How can an antibody grip a surface where exposed strand backbone, aromatic rings and charged side chains lie side by side? This site, on a KTSC domain-containing protein from Enterococcus, asks a binder to cover nonpolar groups while offering partners to the polar ones it takes away from water.

Target sequence: MDMIPVSSSNMVAAGYDSSSQELTVQFQNGAYTHLGVPQYVYDGLMSSPSKGSYYHQNIKRYPYRHGY

Starting antibody Fv: VH: QVQLQQSGPRLVRPSQTLSLTCAISGDSVTTSFVAWSWIRQSPSRGLEWLGRTGYLNRWYNDYAVSVKSRITVNPDTSRNQFTLQLNSVTPEDTALYYCARSIWLSNTVFLDYWGQGTLVTVSS VL: QSALTQPASVSGSPGQSITISCTGTSSDIGMGNDVTWYQQHPDKAPKVLLYYVNKRASGVSSRFSGSKSGNTASLTISGLQAEDQADYHCSSDTLRRAYVFGGGTKLTVL

A model of the two together, with the target as the first chain:
């Protein structure tokens, strides 16, 4: 999974694996890997002007594990 | 109605493996968007979440950092149950152990159904 | 030892309102990590009261309400009743320590 740096106050990078549908979001103090995430949700995150707001509204609903 | 029934030994010797089982009725260990957790409670540490197993396209685990090197949580689909294995126990692992269902709802995860609890003592 | 700080005990009289606090770091509570509250009667498993800060679980009285400000979440019980006497635990799903609980608060109804 390739982690792409992002410009955000809290989010450092994000990465997506389309074969597993896993979306990893790296914050300054840790990461979550969200499960079962459709490609368009990742695309929306990367094109969003406010990645923190997008994450809260669209990504937090997906089950996750801590870390990678 | 989801019910969780625990079983397992109540006395374990130091350095051995603590093993507990949680049988599920009214739901499936393979249900998506839930996970199956173990928690323990002691007077000195209060409630501690230990870890969970879940299924969403494939099996996954998530473990508390404090026990990650010693813990395994496994599903058993044929018996519709899940297990806790905690290796190399010491008396500090003495606690009341619970299983519970983790659910993701309204952008949060919480434990909505709990087993009855099993007091496990670790001593010689 | 507890990741989240709660008062050890609180007390109130029937009919009063009481508030139980739950304080962590910004990474535990403040940065969008949402808080769950559990009620635990003696010799019973915990039961969820509130999730997502202030959403009541099924069957939970509207006397239970929640809020969050900064790094502190609060559980408020209005119209205190004898059956509210129990232990109350907050929890949060954190980046560094995974799912964590507060130390618990014993509520006594006088």
């Amino acid at each position: 999974m390739d982690m792409i740096p992002v410009s955000s106050s809290n989010m450092v990078a994000a990465g997506y694996d389309s074969s597993s549908q896993e979306l990893t979001v790296q914050f300054q103090n840790g990461a979550y890997t969200h499960l079962g995430v459709p490609q368009y949700v990742y695309d929306g995150l990367m094109s969003s002007p406010s990645k923190g707001s997008y994450y809260h509204q669209n990504i937090k609903r997906y089950p996750y594990r801590h870390g990678y | 109605q989801v019910q969780l029934q625990q079983s397992g030994p109540r006395l374990v010797r130091p350095s051995q493996t603590l093993s507990l089982t949680c049988a599920i009725s009214g739901d499936s260990v393979t249900t998506s968007f839930v996970a199956w957790s173990w928690i323990r409670q002691s007077p000195s540490r209060g409630l501690e979440w230990l870890g969970r197993t879940g299924y969403l396209n494939r099996w996954y685990n998530d473990y508390a950092v404090s026990v990650k090197s010693r813990i395994t949580v496994n599903p058993d689909t044929s018996r519709n149950q899940f297990t806790l294995q905690l290796n190399s126990v010491t008396p500090e692992d003495t606690a009341l152990y619970y299983c519970a269902r983790s659910i993701w709802l309204s952008n949060t995860v919480f434990l909505d159904y709990w087993g009855q609890g099993t007091l496990v003592t670790v001593s010689s | 030892q507890s990741a989240l700080t709660q008062p050890a005990s609180v007390s109130g009289s029937p009919g009063q309102s009481i508030t139980i606090s739950c304080t962590g770091t910004s990474s535990d509570i403040g940065m969008g990590n949402d808080v769950t509250w559990y009620q635990q009667h003696p010799d019973k498993a915990p039961k969820v009261l509130l999730y997502y800060v202030n959403k009541r679980a099924s069957g939970v009285s509207s006397r239970f309400s929640g809020s969050k400000s900064g790094n502190t979440a609060s559980l408020t019980i209005s119209g205190l009743q004898a059956e509210d006497q129990a232990d109350y635990h907050c929890s949060s799903d954190t980046l560094r320590r995974a799912y964590v609980f507060g130390g618990g608060t014993k509520l006594t109804v006088l």

The prefixes H: and L: mark heavy- and light-chain residues, numbered sequentially along each chain, and target residues have no prefix. All structures and binding outcomes here come from computation, not from experiment. Each variant is compared with the baseline, the best design up to that point.

What does histidine in place of H:Asn61 do? This CDR-H2 asparagine only grazes Arg65.

Result: The swap is predicted to be neutral, and the baseline stands. Histidine also just brushes Arg65, so neither side chain seems to contribute much.

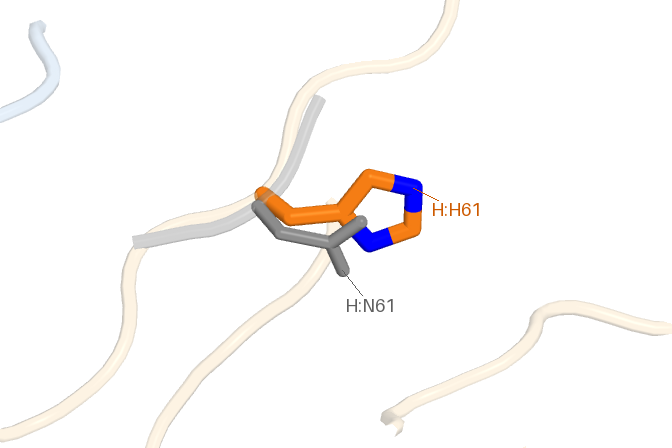
Histidine (orange) in place of H:Asn61 (gray), with no target residue, blue in other close-ups, near enough to draw. In every panel, a dashed line is a polar contact in that particular model; the description keeps to bonds found in a majority of the models.

In CDR-H3, H:Trp104 lies against Pro63 and Tyr64. How does valine fare in its place?

Result: The modelled interaction gets much weaker, so tryptophan stays. No reliable binding arrangement emerges for the variant. A small, branched side chain probably cannot cover the surface that the indole does.

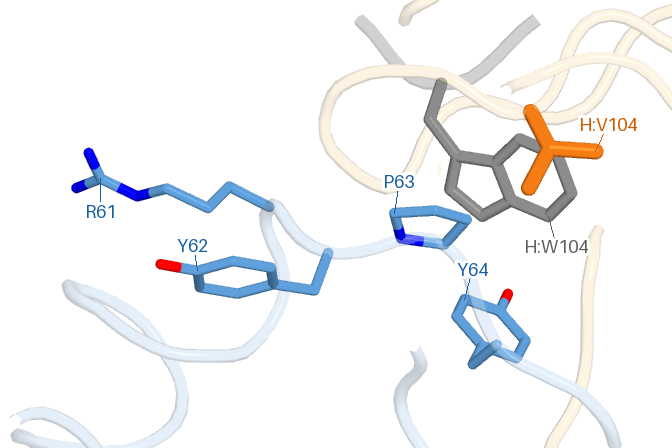
Valine in place of H:Trp104, with Arg61, Tyr62, Pro63 and Tyr64.

What about alanine in place of L:Gly32, whose backbone in CDR-L1 hydrogen-bonds to Lys60?

Result: Predicted binding is about the same, and glycine is retained. The hydrogen bond gives way to a glancing contact with Lys60, which suggests that it is dispensable.

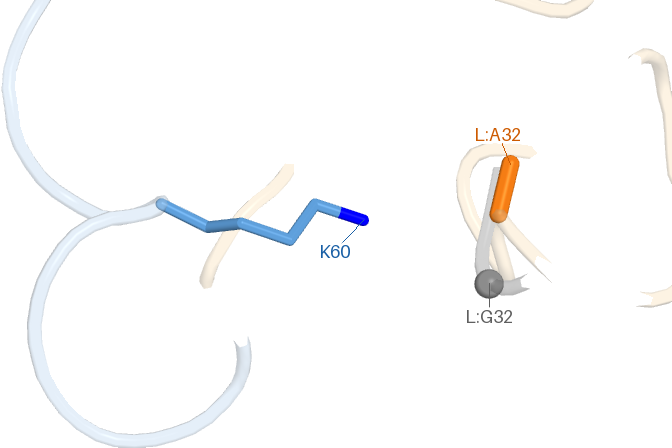
Alanine in place of L:Gly32, beside Lys60.

What happens with leucine in place of H:Trp104, the ring resting on Pro63 and Tyr64?

Result: This variant underperforms badly in silico and is set aside. As with valine, the complex cannot be modelled with confidence. Hydrophobicity alone appears to be no substitute for a broad, flat ring.

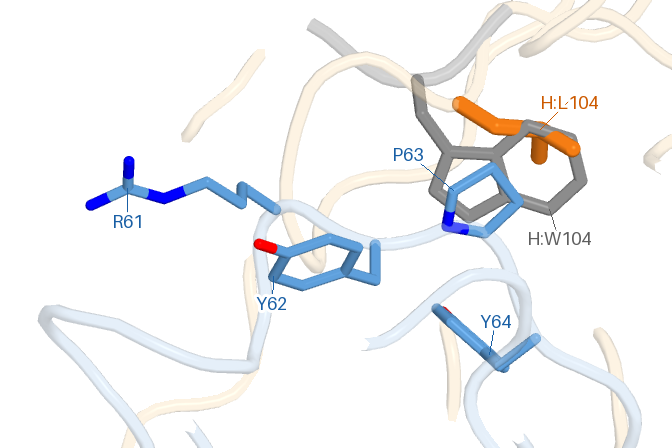
Leucine in place of H:Trp104, overlaid on the baseline's pose near Arg61, Tyr62, Pro63 and Tyr64.

H:Leu56 in CDR-H2 sits against Leu35 and Pro63. What does glutamine do in its place?

Result: The swap is predicted to boost binding greatly, and it enters the baseline. Glutamine meets the same residues, while nearby H:Arg58 moves against Ser20, leaving both a salt bridge with Glu22 and the like charge of Arg65. Reduced repulsion might help, but these contacts do not establish the cause.

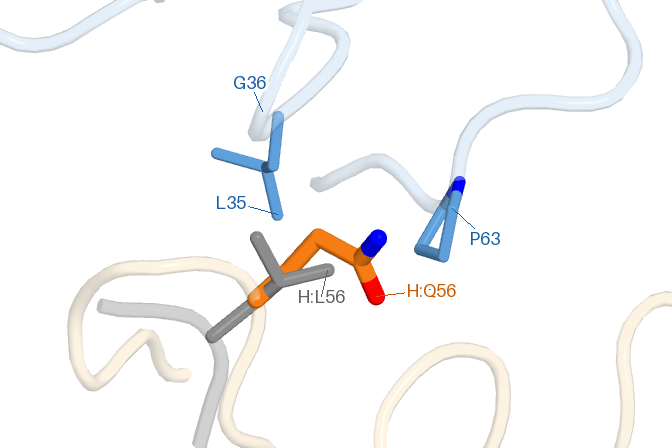
Glutamine in place of H:Leu56, with Leu35, Gly36 and Pro63.

How does tryptophan in place of L:Leu95 behave? This CDR-L3 leucine contacts Phe27, Gly30, Ala31 and Tyr32, and its backbone hydrogen-bonds to Tyr32.

Result: The modelled interaction gets weaker, and leucine stays. Tryptophan keeps Phe27, Tyr32 and the hydrogen bond, but trades Gly30 and Ala31 for Asn10. Its bulk probably fits this patch less closely.

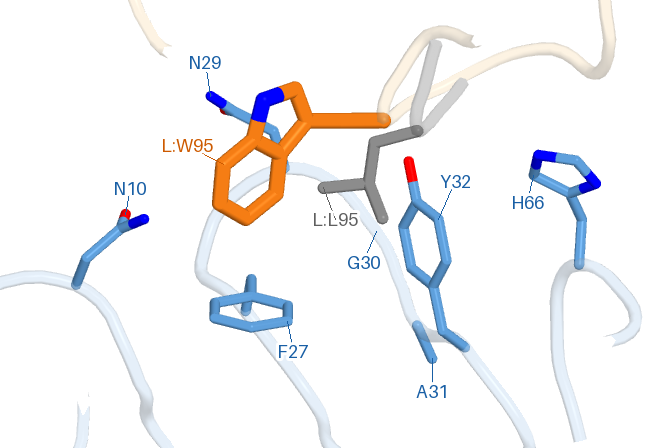
Tryptophan in place of L:Leu95, near Asn10, Phe27, Gly30, Ala31 and Tyr32.

Also in CDR-L3, L:Ala98 leans on His66. What follows from glycine in its place?

Result: The variant outperforms the baseline in silico and replaces it. Glycine hardly reaches His66, so direct contact does not explain the gain. Extra backbone freedom may let the loop settle better.

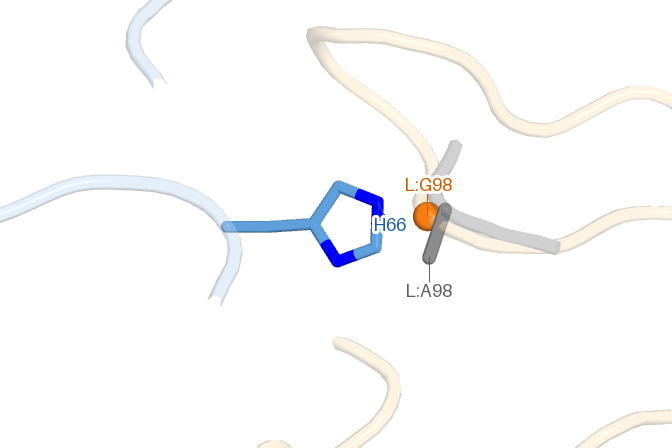
Glycine in place of L:Ala98, beside His66.

What is the effect of asparagine in place of L:Thr94, a CDR-L3 residue whose backbone hydrogen-bonds to His66?

Result: The modelled interaction gets stronger, and asparagine is carried forward. The backbone bond persists, and neighbouring L:Asp93 now rests against Tyr32. The benefit may therefore be indirect, arising from the loop's shape.

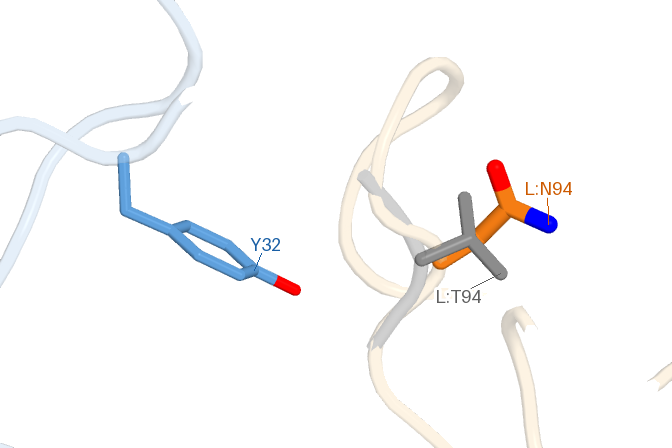
Asparagine in place of L:Thr94, near Tyr32.

How does tyrosine in place of H:Trp104 compare, where the indole covers Pro63 and Tyr64?

Result: It is predicted to be deleterious and is not adopted. Tyrosine keeps both contacts and adds a hydrogen bond to the Tyr64 backbone, but H:Phe33 loses touch with Tyr62. The larger ring system seems to be worth more than the added bond.

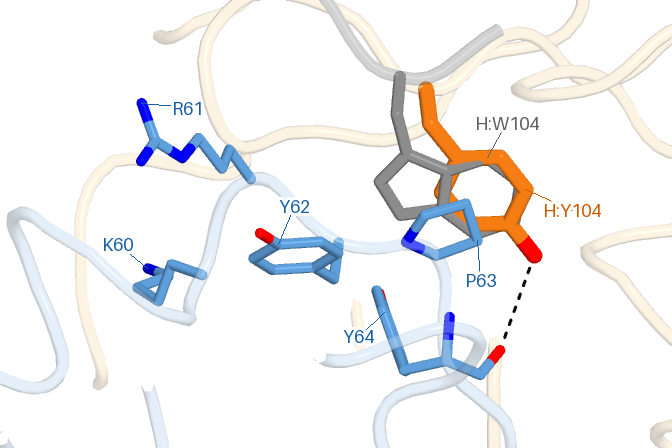
Tyrosine in place of H:Trp104, with Lys60 through Tyr64.

L:Met31 in CDR-L1 reaches across to Asn10. What does serine do in its place?

Result: The variant performs about as well in silico, leaving the baseline unchanged. Serine has no lasting target contact, and H:Phe33 again parts from Tyr62. Neither contact appears essential, so the latter is unlikely to explain the tyrosine result alone.

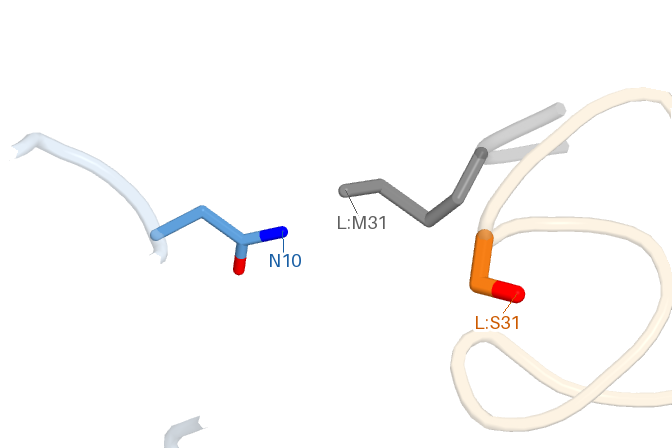
Serine in place of L:Met31, near Asn10.

With the light-chain swaps present, what comes of leucine in place of H:Gln56, which touches Leu35 and Pro63?

Result: The reversal is predicted to diminish binding, so glutamine remains. Leucine touches the same pair, and H:Arg58 returns from Ser20 to Glu22 and Arg65. The preference for glutamine over leucine holds in both backgrounds.

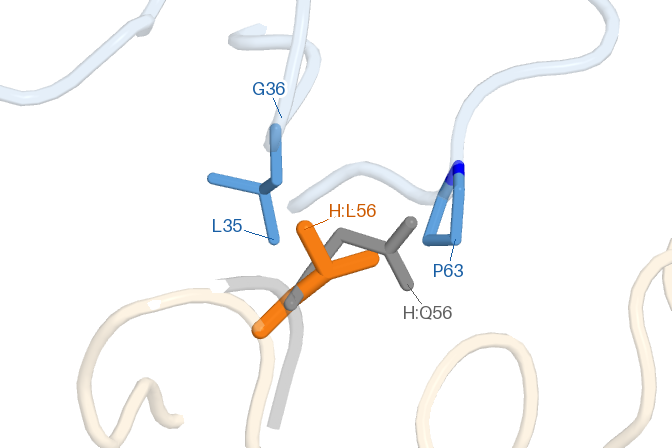
Leucine in place of H:Gln56, with Leu35, Gly36 and Pro63.

What about threonine in place of L:Tyr52, a CDR-L2 residue that skims His56 on a target helix?

Result: The modelled interaction changes little, and tyrosine is kept. Threonine makes no consistent contact, suggesting that this position is peripheral.

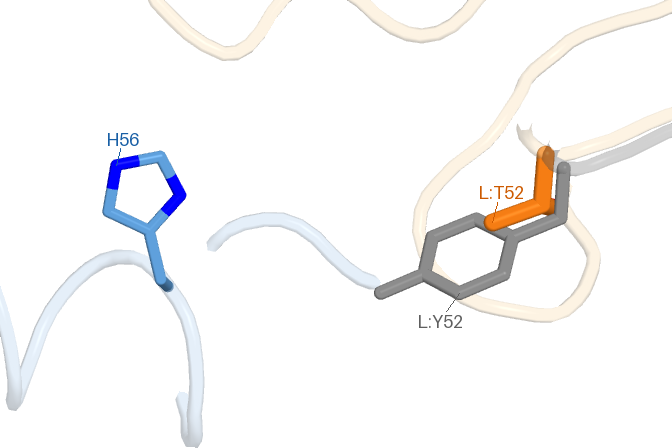
Threonine in place of L:Tyr52, near His56.

H:Asn107 in CDR-H3 hydrogen-bonds to the His56 backbone and lies along Lys60. How does glycine fare in its place?

Result: The swap is predicted to be neutral and is not taken up. Only a faint contact with Lys60 survives. The lost hydrogen bond may have done little more than repay the cost of displacing water.

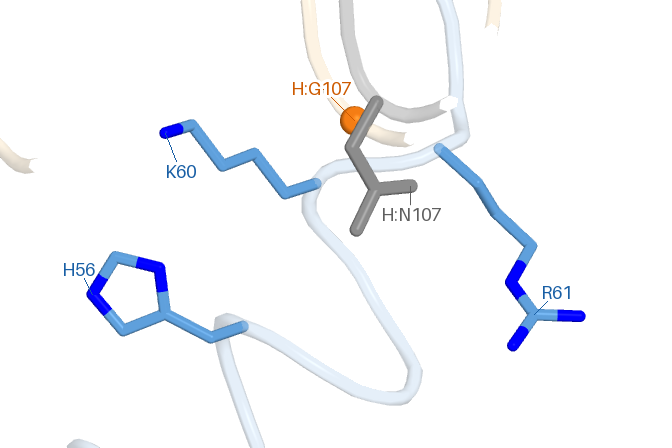
Glycine in place of H:Asn107, with His56, Lys60 and Arg61.

What does glutamate in place of H:Gln56 do, putting a charge where the amide meets Leu35 and Pro63?

Result: It roughly matches the baseline in silico, and glutamine stays. Both contacts remain, so the position apparently tolerates a negative charge on a similarly shaped side chain.

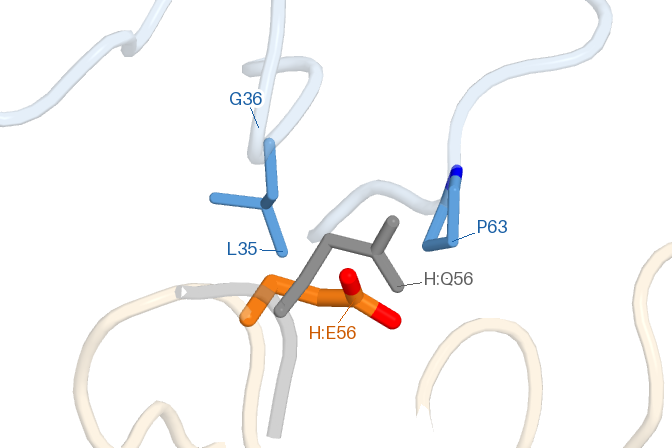
Glutamate in place of H:Gln56, with Leu35, Gly36 and Pro63.

And what of valine in place of H:Gln56, the neighbour of Leu35 and Pro63?

Result: Predicted binding holds level, with no change of baseline. Valine touches only Leu35, and H:Arg58 goes back to Glu22 and Arg65, just as with leucine. Neither that arginine's position nor polarity alone can therefore explain the series. Leucine's particular shape may be at fault, though the contacts do not show how.

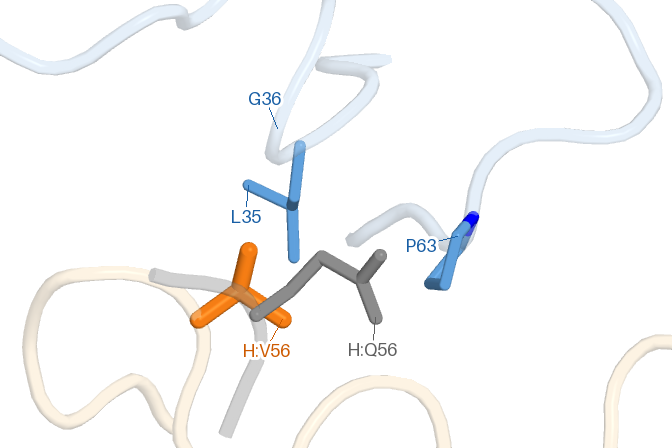
Valine in place of H:Gln56, with Leu35, Gly36 and Pro63.

L:Ser27 in CDR-L1 has a marginal contact with Asn29. What happens with alanine in its place?

Result: The modelled interaction is about as strong as before, and serine remains. Alanine has no steady partner on the target, so the hydroxyl probably adds little.

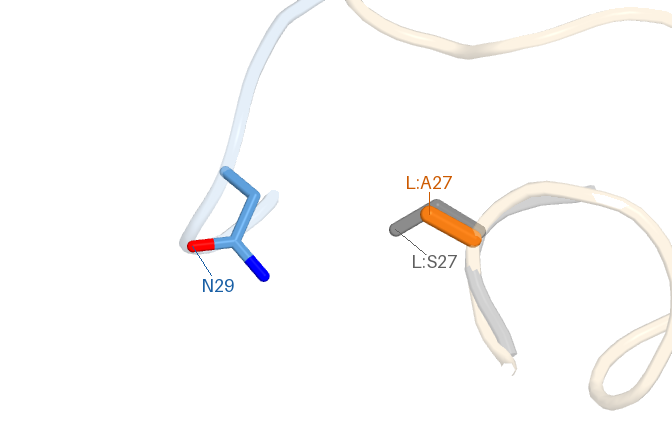
Alanine in place of L:Ser27, near Asn29.

What follows from alanine in place of L:Tyr99, a CDR-L3 residue that only brushes His66?

Result: The swap is predicted to diminish binding sharply, and tyrosine stays. Alanine still grazes His66, but L:Asn94 loses its backbone hydrogen bond to that residue, L:Asp93 no longer rests against Tyr32, and H:Phe33 leaves Tyr62. The ring likely supports the binding loops from within the antibody.

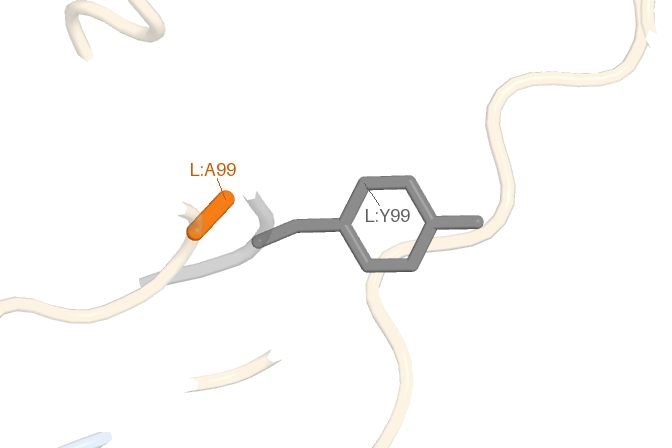
Alanine in place of L:Tyr99, with no target residue near enough to draw.

L:Leu95 now nestles among Phe27, Asn29, Gly30, Ala31 and Tyr32. How does threonine do in its place?

Result: It is predicted to be neutral, and the baseline keeps leucine. Threonine contacts Asn29 and Tyr32 and hydrogen-bonds to the Asn29 backbone, which may offset its reduced nonpolar coverage.

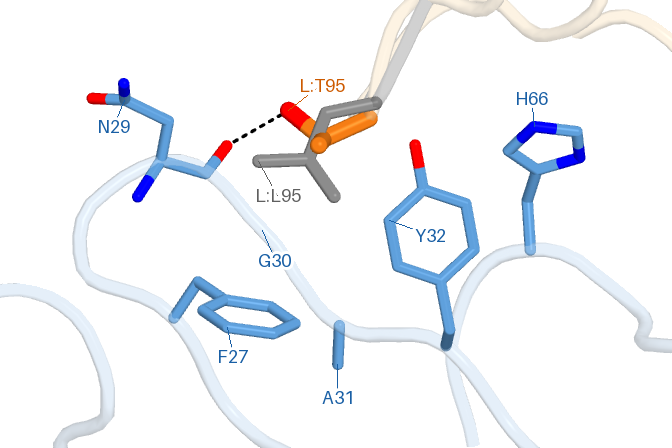
Threonine in place of L:Leu95, near Phe27, Asn29, Gly30, Ala31 and Tyr32.

The best design overall carries glutamine in place of H:Leu56, glycine in place of L:Ala98 and asparagine in place of L:Thr94. It far outperforms the start in silico, and its interface is predicted with confidence.

Final sequence: VH: QVQLQQSGPRLVRPSQTLSLTCAISGDSVTTSFVAWSWIRQSPSRGLEWLGRTGYQNRWYNDYAVSVKSRITVNPDTSRNQFTLQLNSVTPEDTALYYCARSIWLSNTVFLDYWGQGTLVTVSS VL: QSALTQPASVSGSPGQSITISCTGTSSDIGMGNDVTWYQQHPDKAPKVLLYYVNKRASGVSSRFSGSKSGNTASLTISGLQAEDQADYHCSSDNLRRGYVFGGGTKLTVL

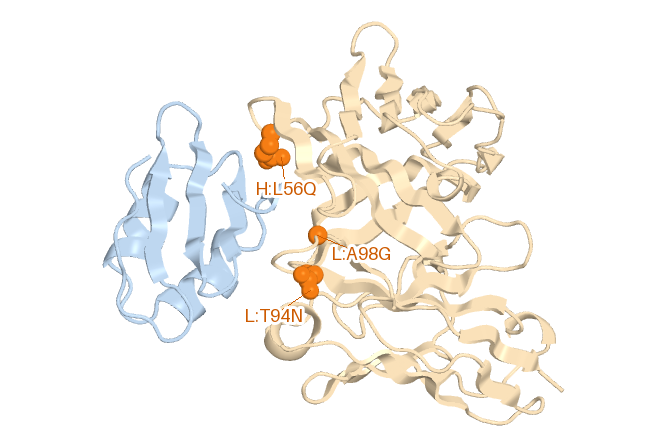
The final complex, with the target pale blue, the binder pale orange and side chains that differ from the start as orange spheres.

What, then, does this target want? The predictions favor a large aromatic ring over Pro63 and Tyr64: H:Trp104 does better than tyrosine and far better than leucine or valine. Beside Leu35, they favor H:Gln56, with glutamate or valine about equally acceptable.

They also favor a well-supported CDR-L3 against Tyr32 and His66, with L:Asn94, L:Gly98 and L:Tyr99, and either L:Leu95 or threonine in its place. In the final model, L:Asp93 hydrogen-bonds to Tyr32, Tyr64 and His66, while H:Arg52 and H:Asp62 engage the target's strand backbone, although no variant tests these residues. The swaps tried at peripheral positions in CDR-L1 and CDR-L2 make little predicted difference.

The choices to avoid, on these predictions, are shrinking H:Trp104, leucine in place of H:Gln56, tryptophan in place of L:Leu95, and trimming L:Tyr99 merely because it scarcely meets the target.